The target was a Kazal-like domain-containing protein from Allacma fusca, or possibly a single domain of it. Its site combined strands, loops and helices, with hydrophobic side chains lying near acidic ones.

Target sequence: MLSVKILIFYHFMISRLIISLWAQVDESTLFSCKKGFECWENATRVPEPVCSSDNVTFPNPAAMKCERICDPEIQKDYNGACTA

The binder was a 120-residue nanobody (VHH).

Starting sequence: EVQLVESGGGLVQAGGSLRLSCAASGFTVSSYGMYWYRQAPGKEREWVAAIRKSGRTSYADSVKGRFTISRDNSKNTVYLQMNSLKPEDTAVYYCNVLMNIGLFLIRRYWGQGTQVTVSS

The two are predicted to dock like this:
Amino acid sequence: MLSVKILIFYHFMISRLIISLWAQVDESTLFSCKKGFECWENATRVPEPVCSSDNVTFPNPAAMKCERICDPEIQKDYNGACTA
Amino acid sequence: EVQLVESGGGLVQAGGSLRLSCAASGFTVSSYGMYWYRQAPGKEREWVAAIRKSGRTSYADSVKGRFTISRDNSKNTVYLQMNSLKPEDTAVYYCNVLMNIGLFLIRRYWGQGTQVTVSS
């Protein structure tokens, strides 16, 4: 009971931190081009991690879709964060 | 720490060739996508070429057939062979890598750039 409440709180706090961190995006540091960054500004921030073909974990498929505007050959490798 | 160092830029006449190098440290170039970008005076930085983790290459339309991106994994170095250069290729050329710096944090690391000037 107590550990479940702690896990729910922890998940909520991590999700809030992830959303906050993504709100501070510099287009020269995160996406390949301006159009990719503009796409991301209008995209969902809900975390659904995907691992790309270039070993980069994107926060969700929308972020990867935005990167394809700039680099059209990037592909999903699998769902979830990249593993070593 | 991640570091990228470009070299090989210079002054060249139209129709000439240059080979740019991007020496990487702090990561293995074959484990990520590697990119070349360029920025001409007064313009936004634009994508030029990419080499995938798999080794597959891709190019912007403006450079297709003239530029070739490659890598030498033993030297941890990426190259851009630029042939049939035109004055409109004049720019500072940057290599970069996109990688995670945390679970969902993504950062693009850039080199300092190397100047390419093509005279007509």
């Amino acid at each position: 009971m107590l550990s479940v409440k702690i896990l729910i709180f922890y998940h909520f706090m991590i999700s809030r931190l992830i959303i906050s961190l993504w709100a501070q995006v510099d287009e020269s540091t995160l996406f390949s081009c301006k159009k990719g960054f503009e796409c991301w500004e209008n995209a969902t921030r809900v975390p659904e991690p995907v691992c790309s073909s270039d070993n980069v974990t994107f926060p969700n498929p929308a972020a990867m879709k935005c990167e394809r505007i700039c680099d059209p050959e990037i592909q999903k490798d699998y769902n979830g964060a990249c593993t070593a | 720490e991640v570091q990228l160092v470009e070299s090989g830029g210079g002054l060249v006449q139209a129709g000439g060739s240059l080979r740019l190098s991007c020496a990487a440290s702090g990561f293995t170039v074959s484990s990520y996508g590697m990119y070349w970008y360029r920025q001409a005076p007064g313009k936004e930085r634009e994508w030029v070429a990419a080499i995938r983790k798999s080794g597959r290459t891709s190019y912007a339309d403006s450079v297709k057939g003239r530029f070739t991106i490659s890598r030498d994994n033993s030297k941890n170095t990426v190259y851009l062979q630029m042939n049939s250069l035109k004055p409109e290729d004049t720019a500072v050329y940057y290599c970069n890598v996109l990688m995670n710096i945390g679970l969902f944090l993504i950062r693009r690391y850039w080199g300092q750039g190397t100047q390419v000037t093509v005279s007509s």

Numbering runs sequentially along each chain and follows no antibody scheme. All structures and binding effects described here were computed, not measured in the laboratory.

At the start, the binder's CDR1 and CDR2 faced the target's D54 and D71, while CDR3 lay across a largely hydrophobic surface including the target's P49, V56 and F58. Each step mutated the best design so far and was compared with it.

## Step 1: Y32, G33 and F104

The variant Y32→S + G33→M + F104→W was predicted to lower affinity. In CDR1, Y32 and G33 had only grazed target D54, while F104 in CDR3 had rested on target I18, W22, P49 and T57. The variant could not be placed reliably. Added bulk at 33 or 104 may have interfered, but no mutation was isolated.

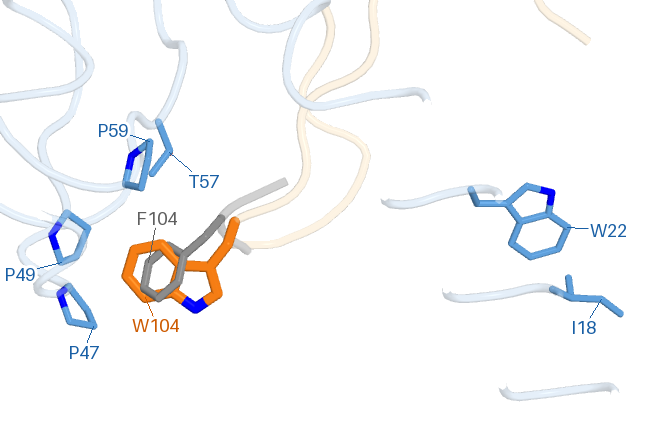
F104→W near target W22, P49 and T57, with the old side chain gray, the new one orange and target residues blue. Dashes in these pictures mark polar contacts in a single prediction; the text goes by what most predictions agree on, which may be fewer bonds.

## Step 2: L98

Bearing L98→Y, the binder was expected to bind less strongly. This CDR3 leucine had sat against V56, in a target strand. No dependable binding geometry emerged with tyrosine, whose rigid ring may have needed more room than was available.

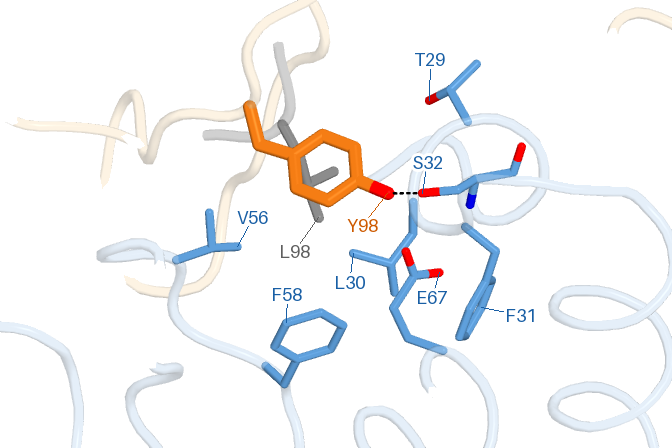
L98→Y beside target V56, F58 and E67.

## Step 3: G33, R52 and I106

After G33→A + R52→I + I106→L, the binder showed a predicted loss in affinity. R52 in CDR2 had formed salt bridges with target D54 and D71, and I106 in CDR3 had nestled against target W22, L30, V56 and F58. The new complex was uncertain. Losing the arginine's charge was a plausible cause, though the other mutations could have contributed.

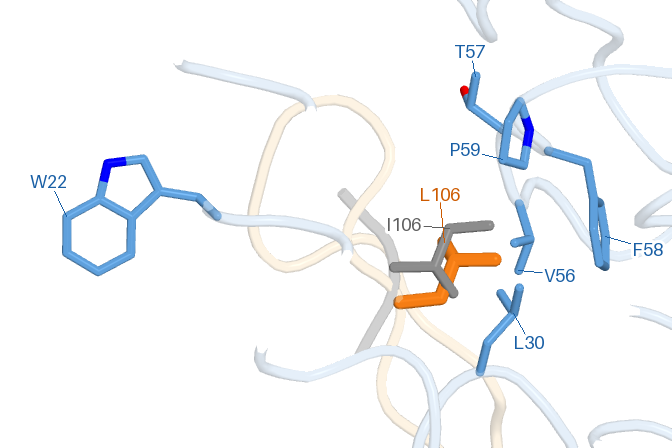
I106→L among target W22, L30, V56 and F58.

## Step 4: S31, K53 and F104

Following S31→T + K53→R + F104→L, computed affinity was maintained. T31 in CDR1 stayed as peripheral as the serine. In CDR2, R53 kept the backbone hydrogen bond to target D54 and added packing against target D54 and N55, while L104 retained only target P49. Gains and losses may have cancelled, and the starting design stayed.

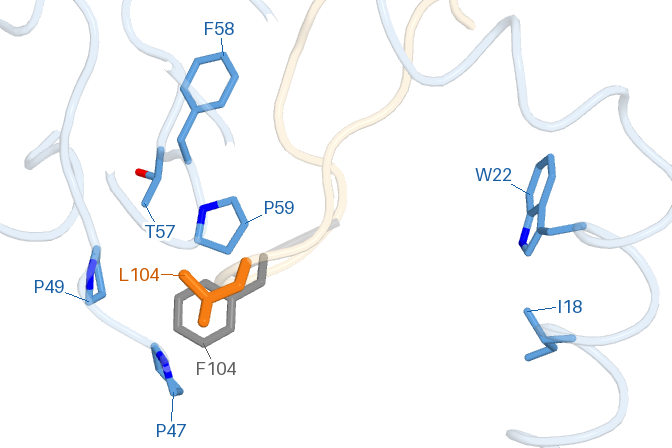
F104→L near target W22, P49 and T57.

## Step 5: R107

The variant R107→L was computed to be affinity-lowering. This CDR3 arginine had only brushed target T29 and L30, yet the leucine variant had no trustworthy placement. Such light contacts did not explain the loss.

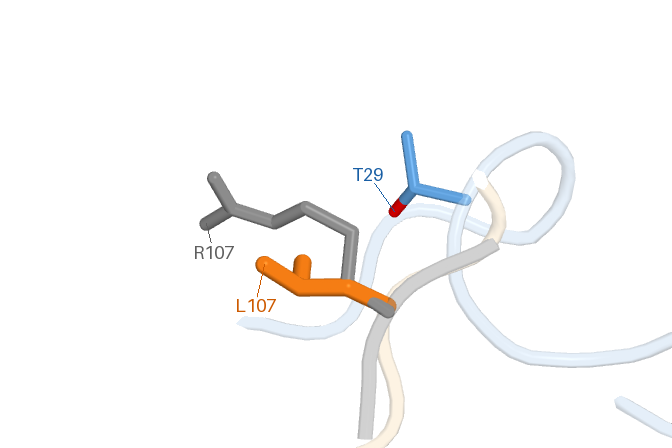
R107→L near target T29, with the variant laid onto the earlier design's pose.

## Step 6: S31, Y35 and F104

With S31→Y + Y35→S + F104→Y, the binder was predicted to bind with about unchanged strength. Y31 remained at the margin. Serine at 35, in CDR1, gave up the tyrosine's hydrogen bond and packing with target D71, and Y104 settled on target P49 and P59. Either the old Y35 contacts mattered little or another change compensated. Nothing was carried forward.

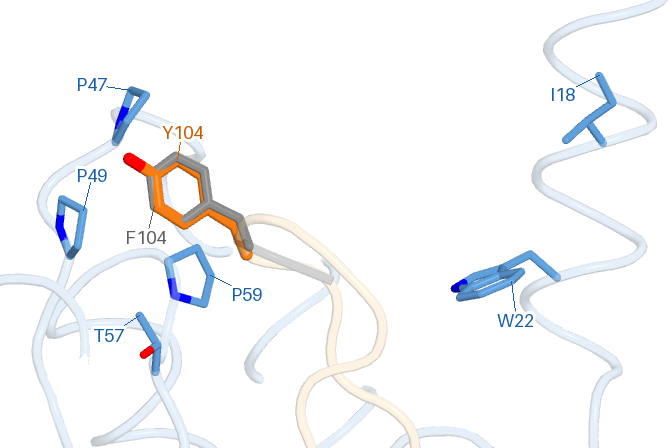
F104→Y near target P49, T57 and P59.

## Step 7: L105

After L105→S, predicted affinity was on a par with the best design so far. The CDR3 leucine had leaned on target L21, whereas serine found no lasting partner. That hydrophobic contact therefore seemed dispensable, though the mutation was not adopted.

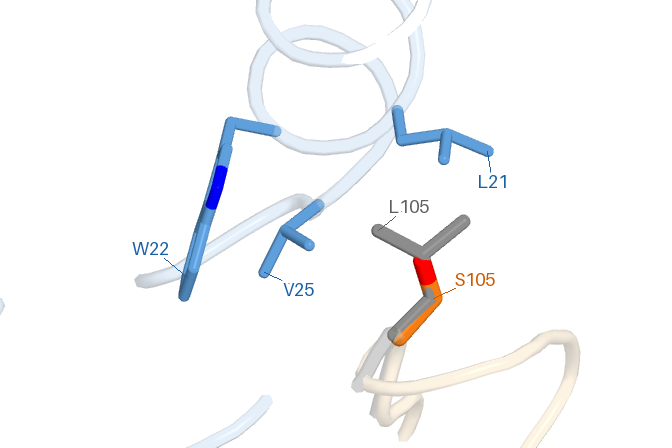
L105→S near target L21, W22 and V25.

## Step 8: N100

Modelled affinity following N100→R decreased. The CDR3 asparagine had lain along target V56 and T57, hydrogen-bonding to the T57 backbone. With arginine, the binding mode was unresolved. A short amide suits an exposed strand edge, and a long charged side chain probably could not reproduce that fit.

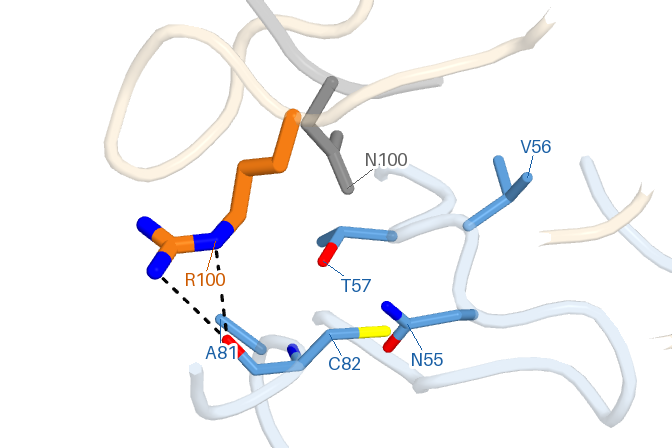
N100→R beside target N55, V56 and T57.

## Step 9: L98

The variant L98→A was predicted to preserve affinity. Alanine scarcely reached target V56, but hydrogen bonds appeared elsewhere, from binder S31, G33 and S58 to target N55, D54 and E73, respectively. Taken with step 2, this suggested that position 98 tolerated shrinking better than enlargement. Leucine stayed.

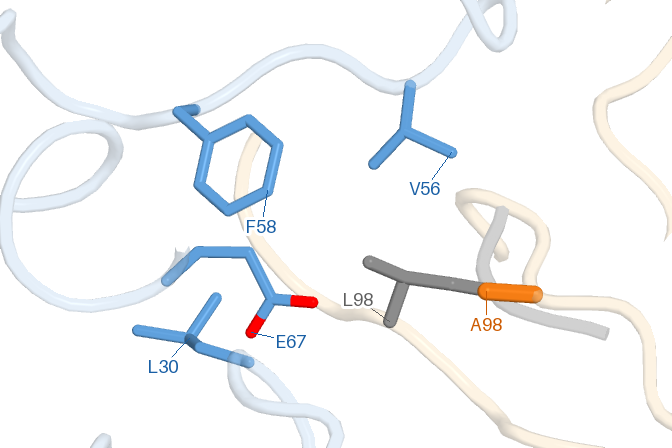
L98→A near target V56, F58 and E67.

## Step 10: R52 and K53

Carrying R52→W + K53→R, the binder was expected to bind more weakly. No convincing complex was obtained. Tryptophan could not supply the salt bridges to target D54 and D71, and since R53 had been tolerated in step 4, position 52 was the likelier cause.

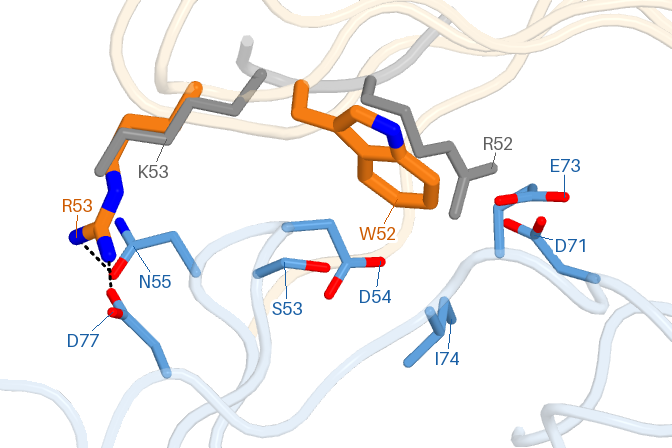
R52→W + K53→R near target D54, N55, D71 and D77.

## Step 11: Y35, K53 and R108

After Y35→R + K53→R + R108→A, the binder showed a large predicted gain in affinity. Y35 had hydrogen-bonded to target D71. R35 formed salt bridges with both D71 and the target's helical E67, and hydrogen-bonded to target S32. R53 exchanged its backbone bond to target D54 for packing on target N55 and a salt bridge with target D77.

In CDR3, A108 gave up the arginine's contacts with target S32 and E67 but made a backbone-to-backbone hydrogen bond with target T29. Binder L98 also shifted from target V56 to E67. In effect, R35 had taken over the partners of R108, and its charge apparently suited this acidic patch. The credit could not be divided, and all three mutations were carried forward.

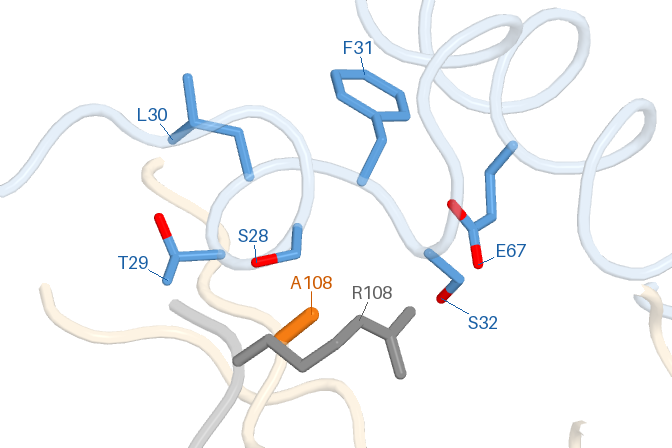
R108→A near target T29, S32 and E67.

## Step 12: S31 and R52

Following S31→K + R52→F, computed affinity fell sharply. K31 gained a backbone hydrogen bond to target N55. F52 lay against target S53, E73 and I74, but the arginine's salt bridges to target D54 and D71 were gone. Although binder R35 picked up D54, neither that nor aromatic packing appeared to compensate.

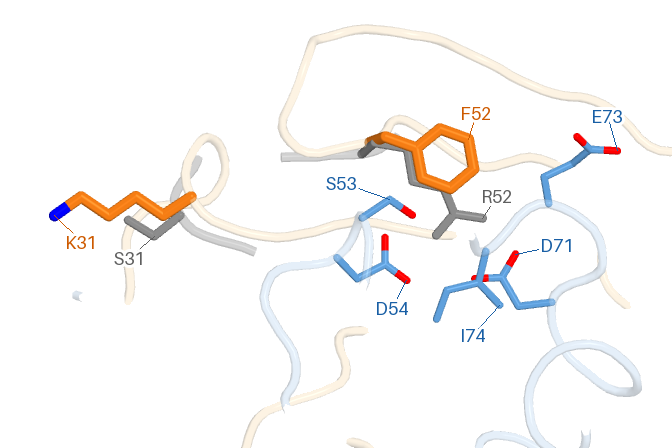
R52→F + S31→K, with target D54, D71, E73 and I74.

## Step 13: S31, R107 and A108

The variant S31→T + R107→E + A108→R was modelled as affinity-lowering. T31 changed little, while E107 lost the packing that R107 now had on target T29. R108 regained target E67 and contacted target T29, L30 and S32, but lacked alanine's backbone-to-backbone bond. The cause might have been the loss of R107, as in step 5, or competition with R35 for target E67.

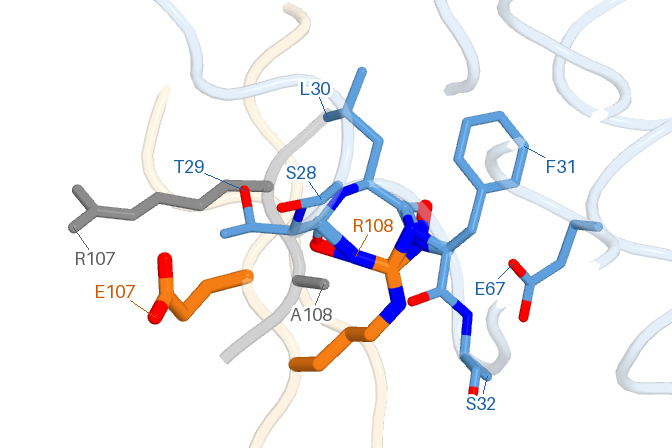
A108→R + R107→E near target T29, L30, S32 and E67.

## Step 14: Y32 and R52

Bearing Y32→R + R52→I, the binder was predicted to bind far less strongly. R32 reached the backbone of target N55, which tyrosine had only skimmed. I52 lost the salt bridges and hardly met target D54 or E73. New contacts from binder W47 to target D71 and binder S58 to target E73 did not offset the changes. The evidence again pointed to R52, although it was never mutated alone.

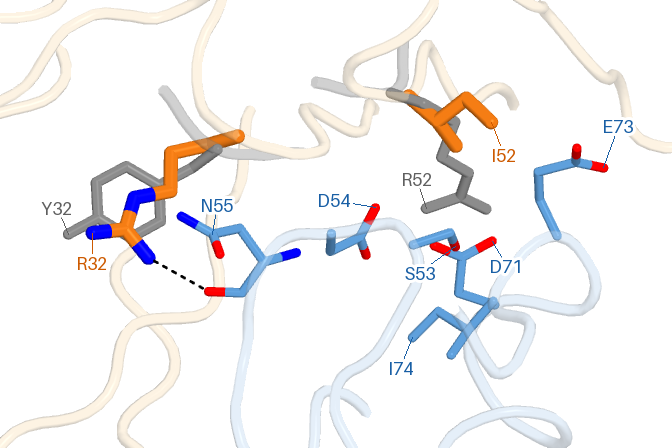
R52→I + Y32→R near target D54, N55, D71 and E73.

## Step 15: I106

After I106→E, the binder showed a large loss in predicted affinity. Isoleucine had covered target V56 and F58. Glutamate touched target L30, V56 and T57 and hydrogen-bonded to the T57 backbone, but left F58. Placing a carboxylate against this hydrophobic surface probably cost more in desolvation than the bond repaid.

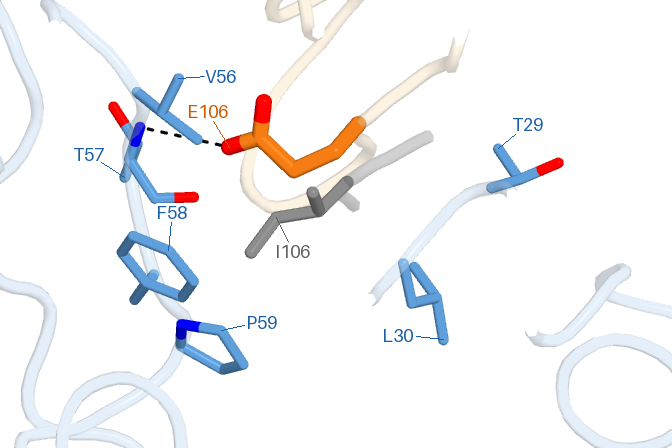
I106→E among target L30, V56, T57 and F58.

## Step 16: S58

Computed affinity following S58→D increased. Like serine, the aspartate at this CDR2 position lay against target E73, now bringing like charges together, so the local contact did not explain the gain. Elsewhere, the backbones of binder S31 and G33 bonded to target N55 and D54, respectively. Binder R35 gained a salt bridge to D54, while R52 lost its packing there. The benefit may have come from this slight resettling, and D58 was kept.

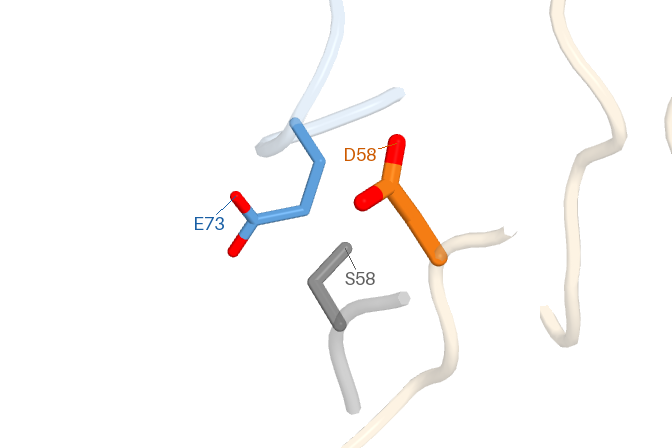
S58→D beside target E73.

## Step 17: S31 and G33

The variant S31→R + G33→S was predicted to lower affinity greatly. R31 lost the backbone hydrogen bond to target N55. S33 still touched and hydrogen-bonded to target D54, but without glycine's backbone pairing. Binder R52 also left target S53 and I74, and binder R53 lost its backbone bond to target S53. Even a small side chain at 33 may have disturbed this close approach, though R31 could have shared the blame.

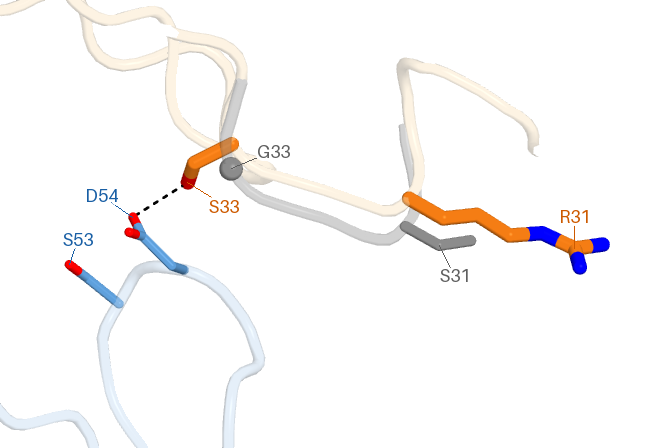
G33→S + S31→R near target S53 and D54.

## Step 18: L103

With L103→A, the binder was expected to bind with much the same strength. Neither residue at this CDR3 position held any persistent contact with the target, consistent with a side chain outside the interface. Binder L98 regained target V56 while binder R35 lost target D54. The mutation was not retained.

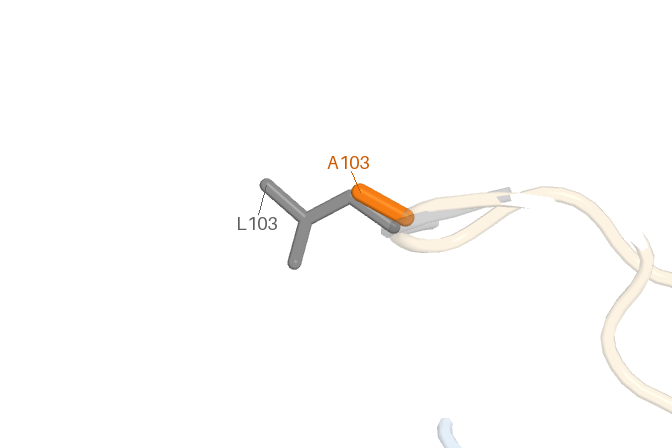
L103→A, with no target residue close enough to be drawn.

## Step 19: F104 and I106

After F104→Y + I106→P, the binder showed a predicted gain in affinity. Y104 kept phenylalanine's contacts with target P49, T57 and P59 and extended to target A81. P106 gave up target V56 but held F58, and engaged target F31 through packing and a backbone-to-backbone hydrogen bond. Binder L98 met target V56, and binder R107 met target T29. Proline may have stiffened CDR3 in a suitable shape while keeping the position nonpolar, but the mutations' contributions were not separated. Both were kept.

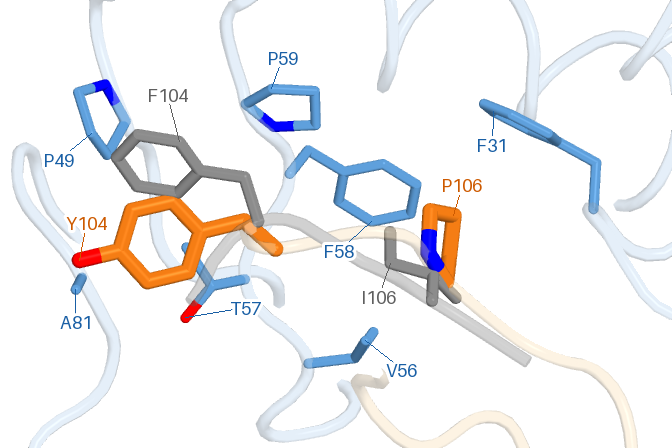
F104→Y + I106→P near target F31, P49, F58, P59 and A81.

## The final design

The best design overall carried Y35→R + K53→R + S58→D + F104→Y + I106→P + R108→A. It was predicted to bind far better than the start, with a confidently modelled interface.

Final sequence: EVQLVESGGGLVQAGGSLRLSCAASGFTVSSYGMRWYRQAPGKEREWVAAIRRSGRTDYADSVKGRFTISRDNSKNTVYLQMNSLKPEDTAVYYCNVLMNIGLYLPRAYWGQGTQVTVSS

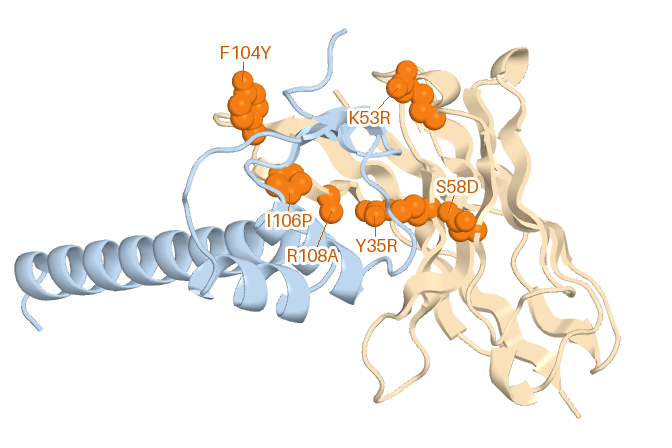
The final complex, with the target pale blue, the binder pale orange and side chains that differ from the start as orange spheres.

## What this target wants

The predictions favored arginines facing the target's acidic residues: binder R35 against D54, E67 and D71, R52 against D54 and D71, and R53 against D77. They also favored close backbone contacts, from binder S31, G33, P106 and A108 to target N55, D54, F31 and T29, respectively. D58 helped too, apparently indirectly.

Along CDR3, the preferred pattern was a modest nonpolar residue at 98, asparagine at 100 for the backbone of target T57, tyrosine at 104 over target P49 and P59, a compact nonpolar residue at 106 against target F58, and arginine at 107. Positions 103 and 105 tolerated smaller side chains.

The predictions argued against tyrosine at 98, arginine at 100, glutamate at 106 and leucine at 107. Every variant that replaced G33 or put a hydrophobic residue at 52 also fared worse, though always alongside other mutations.